Mutating a nanobody against a Devosia GYD domain protein

The target, a GYD domain-containing protein from Devosia sp.: MPKYIALIHRTDQGRKTLKDGPARLDASKSLAAKFNCTLTDFYYTVGQYDQIAIIEAPDELSAAKCKSAVEAIGAIHMSQMRLFDVDEYRAIAAAI

The starting nanobody: QVQLVESGGGLVQPGGSLRLSCAASGFTLDLFNMGWFRQDPGKEREFVAALEIVNDKPAYADSVKGRFTISRDNAKNTLYLQMNNPKPEDTAVYYCARFLSLDLKKGTYYVDYWGQGTQVTVSS

Co-folded model of the target and the binder:
């Protein structure tokens, strides 16, 4: 199943309501499930980003719907990238 | 700015019907688990009904099951509670709620926004 990484910053609203973080994670998992996506890994971070997540989605449209819905909570913004594992990359490299 | 505004409360006779509305603004209603609670003076808020976004599955407190129906209209961004055959014990202030976390199996929840409430009085 296609995998995506989300690189996440909190909005001002997200920073002012840090204690809501765990509940917002639950909301994010519910939104992912609504759009046939699964949040497989998640971390709060200290550094360049505030949070990172790995999401499995059946296609780019589902991943985009999930991203947009989670951002609509208003607590985060994210940059989302399609991931290829090593085996997937071997297939890409073999086709060149 | 998130707002939840309840309306439709009032006096109703036993055996009648009443429909409560909760107009949502500042967010898309069908992206959140939503619910209705009620409260008697001096008591904690009591769960009445929830509508989960996964499969649009409704859930009800045993005391209202079969009599109340939760629904929503996505075009109007509005949540409803249809109250059929109300009883005097249904008299309360009714609150619309937006869940960040809802686990009906455990009976646990986290609400980040409440409406101001609408009074329902069922005459005795």
């Amino acid at each position: 199943m296609p995998k995506y990484i989300a690189l996440i910053h909190r909005t001002d609203q997200g920073r002012k309501t840090l204690k809501d973080g765990p509940a917002r994670l639950d909301a994010s998992k519910s939104l992912a499930a609504k759009f046939n996506c699964t949040l497989t890994d998640f971390y709060y971070t200290v550094g360049q980003y505030d949070q990172i997540a790995i999401i499995e989605a059946p296609d780019e449209l589902s991943a985009a719907k999930c991203k947009s819905a989670v951002e609509a909570i208003g607590a985060i913004h994210m940059s989302q990238m399609r991931l290829f594992d090593v085996d997937e990359y071997r297939a890409i490299a073999a086709a060149i | 700015q998130v707002q939840l505004v309840e309306s439709g409360g009032g006096l109703v006779q036993p055996g009648g019907s009443l429909r409560l509305s909760c107009a949502a603004s500042g967010f898309t209603l069908d992206l959140f688990n939503m619910g209705w609670f009620r409260q008697d003076p001096g008591k904690e808020r009591e769960f009445v009904a929830a509508l989960e976004i996964v499969n649009d599955k409704p859930a009800y407190a045993d005391s209202v099951k079969g009599r109340f129906t939760i629904s929503r209209d996505n075009a109007k961004n509005t949540l409803y509670l249809q109250m059929n055959n109300p009883k005097p014990e249904d008299t309360a202030v009714y609150y619309c709620a937006r869940f960040l976390s809802l686990d009906l199996k455990k009976g646990t929840y986290y609400v980040d926004y409440w409406g101001q409430g609408t009074q329902v009085t069922v005459s005795s």

The site is largely helical. The binder's CDR3 lies against target D20, A23, R24, D26 and A27, a mix of charged and small side chains. Its CDR1 meets a hydrophobic patch of target L31, F35, A69 and I73, while I53 in CDR2 touches target S30, L31 and K34.

All structures and binding outcomes here come from computation, not experiment. Numbering is sequential along each chain, not by an antibody scheme. Mutations are always in the binder, and each candidate is compared with the baseline, the best design so far.

1. Q: Does the candidate with D30Q, L31M and F32I in CDR1 and Y110R in CDR3 show enhanced predicted affinity? A: No, greatly diminished. In the baseline, binder L31 and F32 cover the hydrophobic patch, D30 grazes target K34, and Y110 hydrogen-bonds to target D20. The candidate cannot be placed reliably, and no single mutation can be blamed.

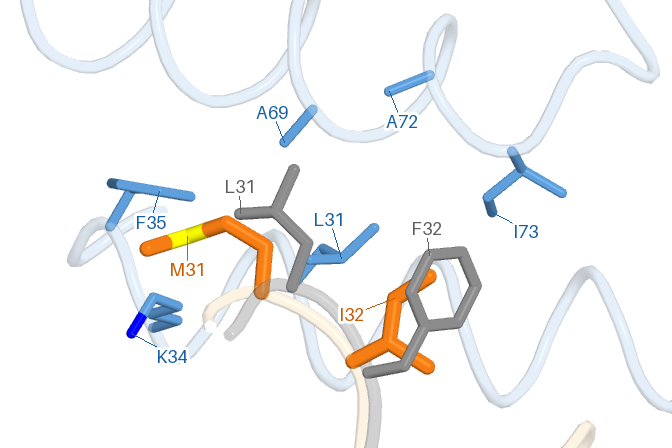
L31M and F32I overlaid on the baseline pose near target L31, F35, A69 and I73, with old side chains gray, new ones orange and target residues blue. These views use one predicted model apiece and draw its polar contacts as dashes; the discussion ignores those that don't recur across predictions.

2. Q: Should I worry about S101R and G107L, both in CDR3? A: Yes, binding is predicted to worsen sharply. Binder S101 hydrogen-bonds to target D26, while G107 has no lasting contact. Arginine could in principle pair with that aspartate, but no dependable complex emerges, and the contacts do not explain why.

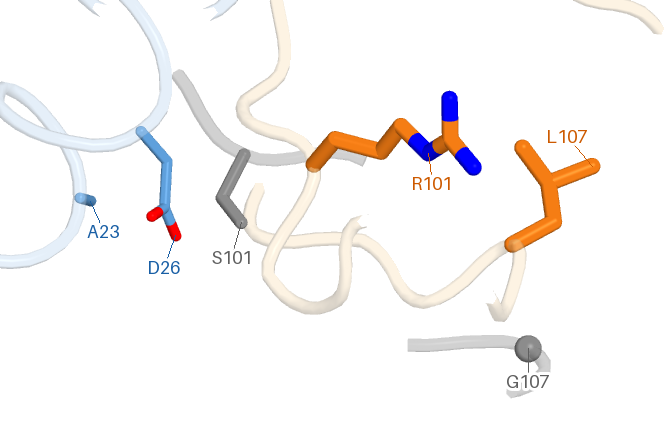
S101R and G107L overlaid on the baseline pose, with target A23 and D26.

3. Q: Could you tell me whether L31F in CDR1 with Y110N in CDR3 improves binding? A: No, predicted binding declines steeply, and the binder's position becomes uncertain. Phenylalanine may fit target L31, F35 and A69 less well than leucine, and asparagine lacks the tyrosine ring that rests on target D20 and A23.

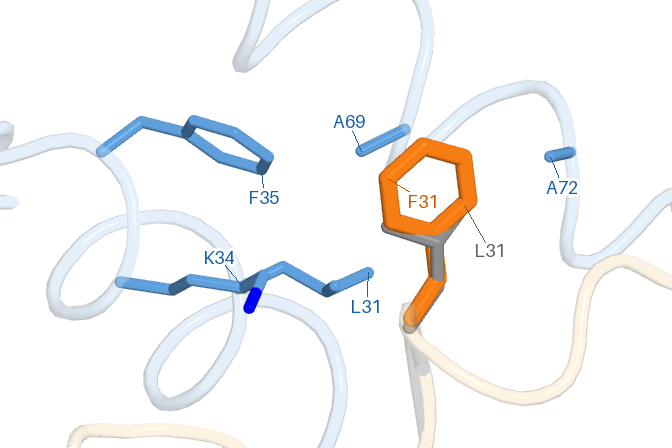
L31F overlaid on the baseline pose near target L31, F35 and A69.

4. Q: With L100Y and S101Y in CDR3, would the binder hold on more firmly? A: No, far less firmly in the model, which finds no convincing placement. Binder L100 nestles against target D20, A23 and R24 and shares a backbone hydrogen bond with A27. Two adjacent aromatic rings may be too bulky for so close an approach.

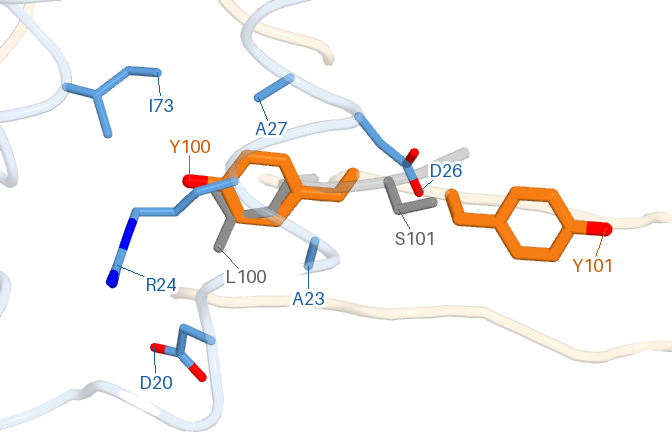
L100Y and S101Y overlaid on the baseline pose near target A23, R24, D26 and A27.

5. Q: Do T28P and F32L in CDR1 enhance predicted affinity? A: Yes, and this candidate becomes the baseline. Binder P28 brushes target A72, while the smaller L32 gives up steady contact with I73. The pose shifts: binder L31 trades target F35 for A72, Q1 and V2 reach target Q13, and I53 leaves target S30 and L31. Proline may stiffen the loop, but the credit belongs to the pair.

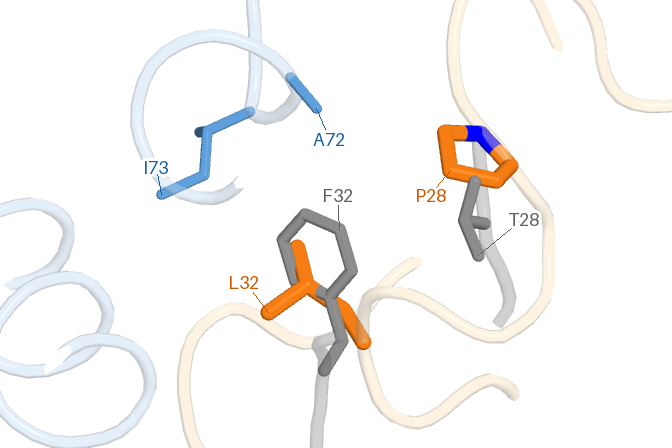
F32L and T28P beside target A72 and I73.

6. Q: Are N33A in CDR1 and L104I in CDR3 cause for concern? A: No, they seem to leave predicted binding alone. Neither position touches the target consistently, before or after, which may explain the tolerance. The baseline stays.

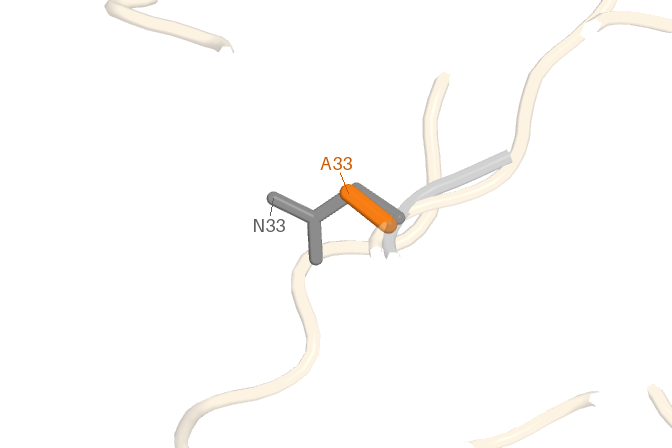
N33A, with no target residue close enough to draw.

7. Q: Does binding improve with F27L and L31V in CDR1 plus Y110F and Y113F in CDR3? A: No, it is predicted to decline severely, with no trustworthy pose. These hydrophobic swaps look mild, but valine shortens the side chain spanning target L31, A69, A72 and I73, and F110 lacks the hydroxyl that bonds to target D20. Binder contacts from F27 to target A72 and from Y113 to target Q13 are also at stake.

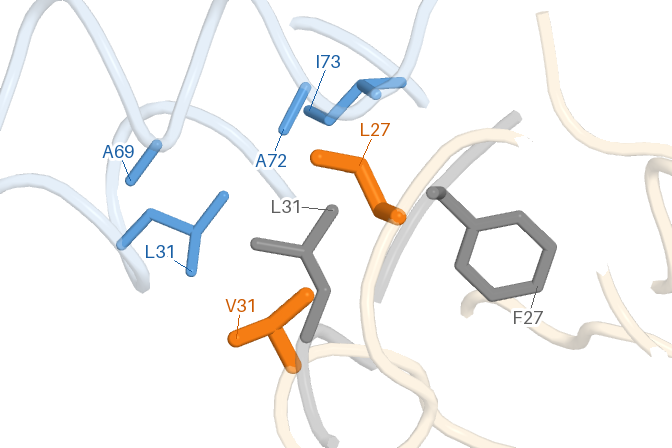
L31V and F27L overlaid on the baseline pose near target L31, A69, A72 and I73.

8. Q: Would N55K and P58A in CDR2 give a firmer hold? A: No, the modelled hold is weaker. Neither position engages the target in either design, so the effect is probably indirect. Binder Q1 and V2 lose target Q13, and binder L31 loses A72. New contacts with target S30, K34 and I73 apparently do not compensate.

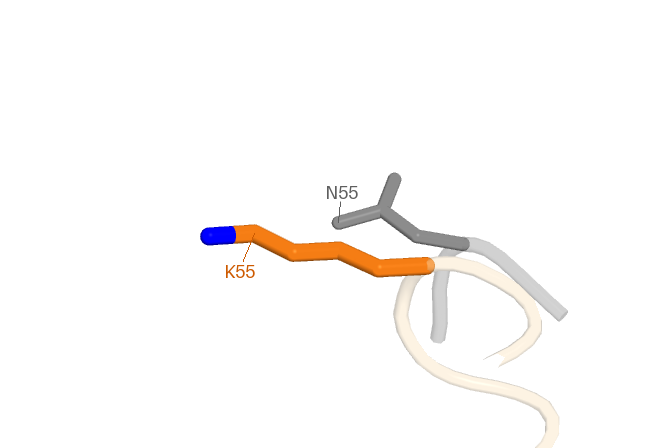
N55K, with the old binder laid onto the new pose and no target residue close enough to draw.

9. Q: Is predicted affinity enhanced by G26R in CDR1 and Y113G in CDR3? A: No, it is much diminished, and the pose is unresolved. Binder G26 skims target A72, and arginine there adds bulk and restricts the backbone. Glycine at 113 removes the ring lying against target Q13 and may loosen CDR3.

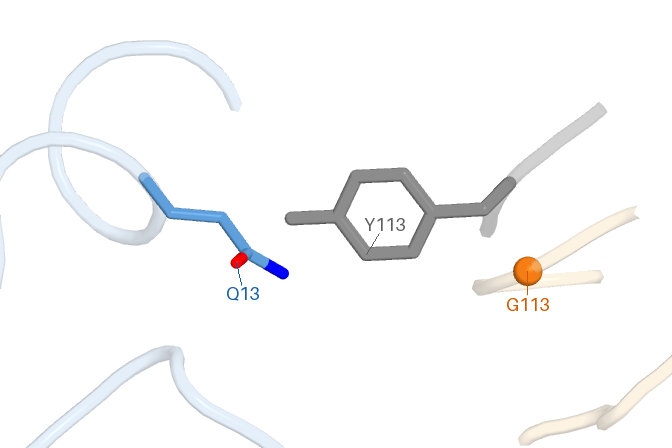
Y113G beside target Q13.

10. Q: Should I worry about L31V in CDR1 with R98I in CDR3? A: Yes, binding is expected to worsen greatly, and no reliable complex forms in the model. Binder R98 hydrogen-bonds to the backbone of target I73, which an isoleucine side chain cannot do. Valine again offers less reach across the hydrophobic patch.

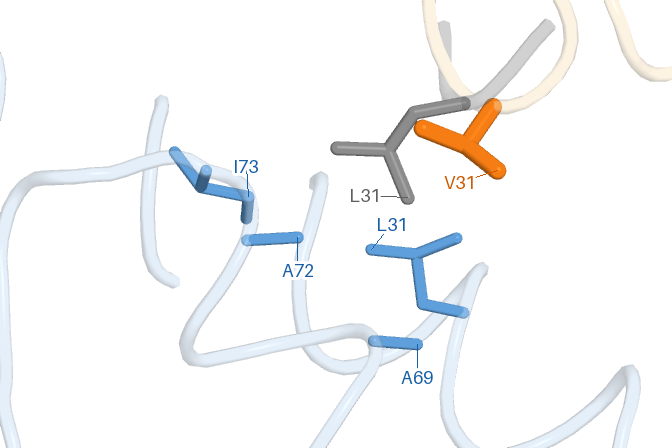
L31V overlaid on the baseline pose near target L31, A69, A72 and I73.

11. Q: Could you tell me whether L31F in CDR1 with Y110D in CDR3 binds better? A: No, computed binding drops sharply, leaving the placement in doubt. Aspartate puts a negative charge where binder Y110 bonds to target D20, so repulsion is plausible. Phenylalanine may also crowd the patch that leucine fills.

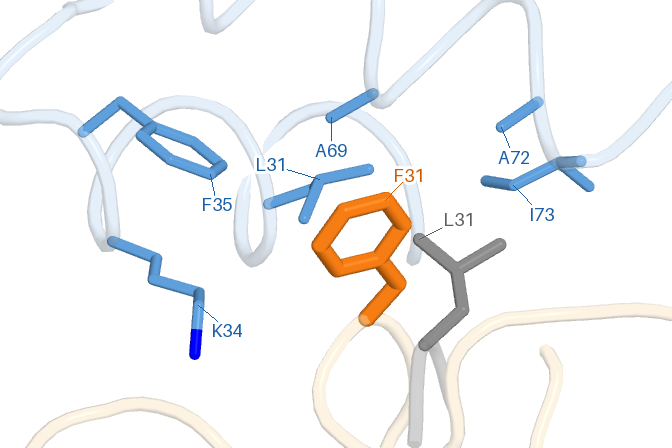
L31F among target L31, F35, A69, A72 and I73.

12. Q: With P28D in CDR1 and Y110F in CDR3, would the grip be firmer? A: No, it is predicted to be far looser. Binder F110 still lies against target D20 and A23 but lacks the hydrogen bond, and D28 loses proline's light touch on target A72. The pose shifts, and binder D30 gains a salt bridge to target K34 as Q1 and V2 leave Q13. The ring alone may not suffice at 110, although P28D could share the blame.

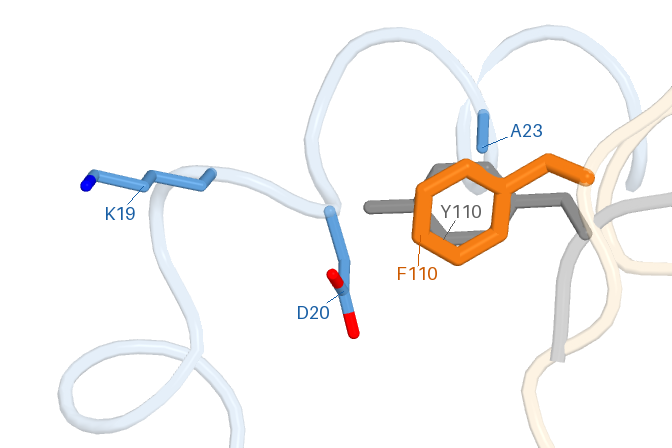
Y110F beside target K19, D20 and A23.

13. Q: Does P28I in CDR1 with R98K, Y110K and Y113A in CDR3 enhance predicted affinity? A: No, it falls a long way, with no credible pose. Lysine keeps the charge of binder R98 but not the guanidinium group that bonds to target I73. The candidate also discards the proline near target A72 and the rings facing target D20 and Q13.

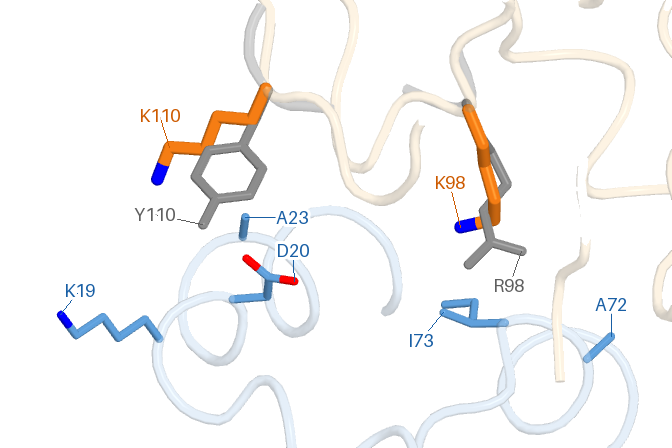
Y110K and R98K overlaid on the baseline pose near target D20, A23 and I73.

14. Q: Are L29I in CDR1, E52D and P58A in CDR2, and S101R in CDR3 cause for concern? A: No, they should enhance binding according to the prediction, and all are carried forward. In the baseline, binder S101 no longer has a steady contact. R101 rests on target A23 and forms a salt bridge with D26, although binder V2 loses its bond to target Q13. The other three positions stay clear of the target, so the charge pair is the likeliest contributor. Yet S101R also appears in candidate 2, suggesting that context matters.

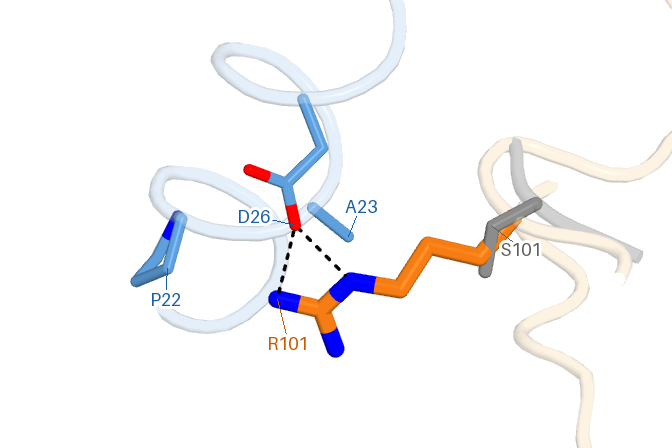
S101R beside target P22, A23 and D26.

15. Q: Does binding improve with F27V and P28A in CDR1 plus Y110I and D112S in CDR3? A: No, predicted binding declines heavily, and the binder has no settled position. Binder F27 and P28 only graze target A72, and D112 only grazes target D20 and I73. The likelier cost is Y110I, which removes both the ring and the hydrogen bond to D20.

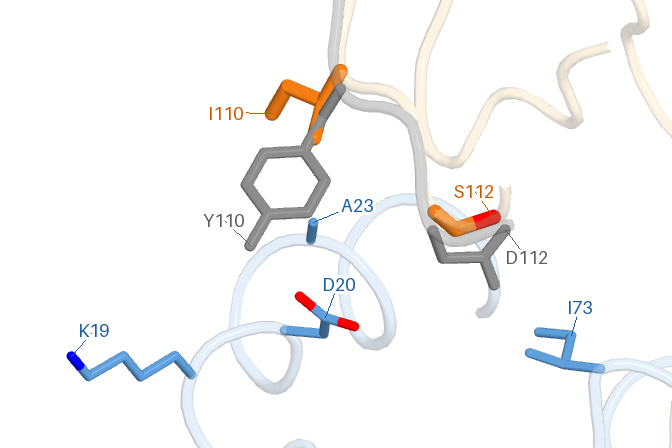
Y110I and D112S overlaid on the baseline pose near target D20, A23 and I73.

16. Q: Would L32F in CDR1, I53F in CDR2, and R101Y and L104I in CDR3 tighten the hold? A: No, the modelled hold is much weaker and the pose unreliable. Tyrosine cannot reproduce the salt bridge to target D26, and F32 restores bulk near target A27, L31 and I73. Binder I53 and L104 have no regular contact, and L104I is tolerated in candidate 6.

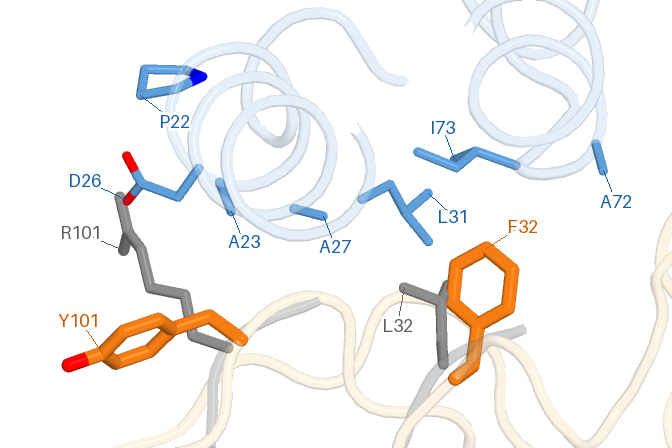
L32F and R101Y overlaid on the baseline pose near target A23, D26, L31 and I73.

17. Q: Does L31G in CDR1 with R98Y, R101K and D112S in CDR3 show enhanced predicted affinity? A: No, greatly diminished, without a dependable pose. Glycine strips away the side chain covering the hydrophobic patch, and tyrosine probably cannot mimic the bond from binder R98 to target I73. Lysine might still pair with target D26, but neither it nor D112S can be judged separately.

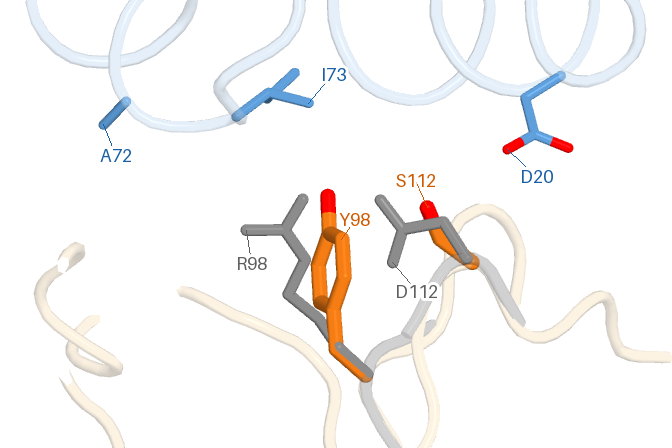
R98Y and D112S overlaid on the baseline pose near target D20, A72 and I73.

18. Q: Should I worry about G107L and Y113L in CDR3? A: No, binding is predicted to improve, and this candidate becomes the baseline. Binder L113 gives up tyrosine's hydrogen bond and packing with target Q13, and position 107 remains out of contact. Binder L32 now sits against target L31. The contacts explain little of the gain, which may reflect a change in loop shape.

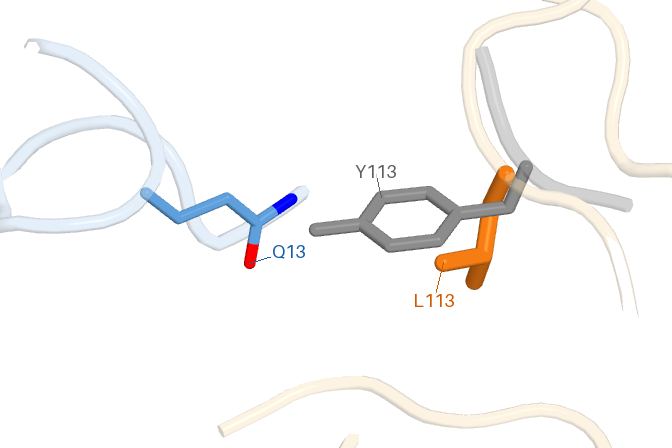
Y113L beside target Q13.

Candidate 18 is the best design overall, with a confidently modelled interface and far better predicted binding than the start. It carries T28P, L29I, F32L, E52D, P58A, S101R, G107L and Y113L.

The final sequence: QVQLVESGGGLVQPGGSLRLSCAASGFPIDLLNMGWFRQDPGKEREFVAALDIVNDKAAYADSVKGRFTISRDNAKNTLYLQMNNPKPEDTAVYYCARFLRLDLKKLTYYVDLWGQGTQVTVSS

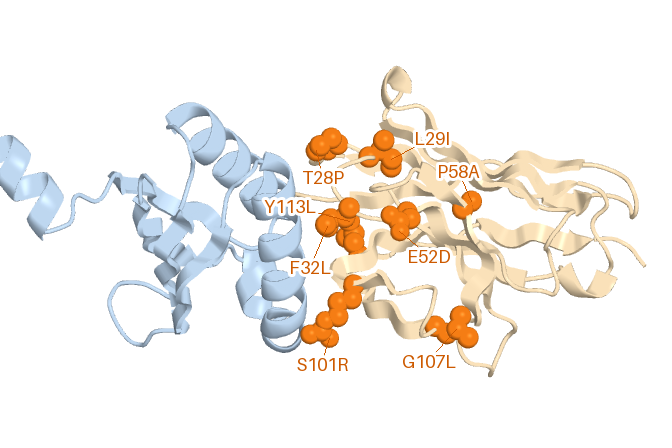
The final complex, with the target pale blue, the binder pale orange and side chains that differ from the start as orange spheres.

The predictions favor a binder that covers the target's hydrophobic patch and pairs with both nearby aspartates. In CDR1, leucine at 31 spans target L31, A69, A72 and I73, supported by binder F27 on target A72 and L32 on target L31. In CDR3, arginine at 98 bonds to the backbone of target I73, and leucine at 100 fits against target A23, R24 and A27. Tyrosine at 110 supplies a ring for target A23 and a hydroxyl for D20. Arginine at 101 bridges to target D26 in the right context, while the tyrosine contact with target Q13 appears dispensable.

The predictions argue against replacing binder L31, R98 or Y110, even conservatively, and against tyrosines at 100 and 101. Every such candidate fares far worse, though each carries more than one mutation, so these remain inferences about individual positions.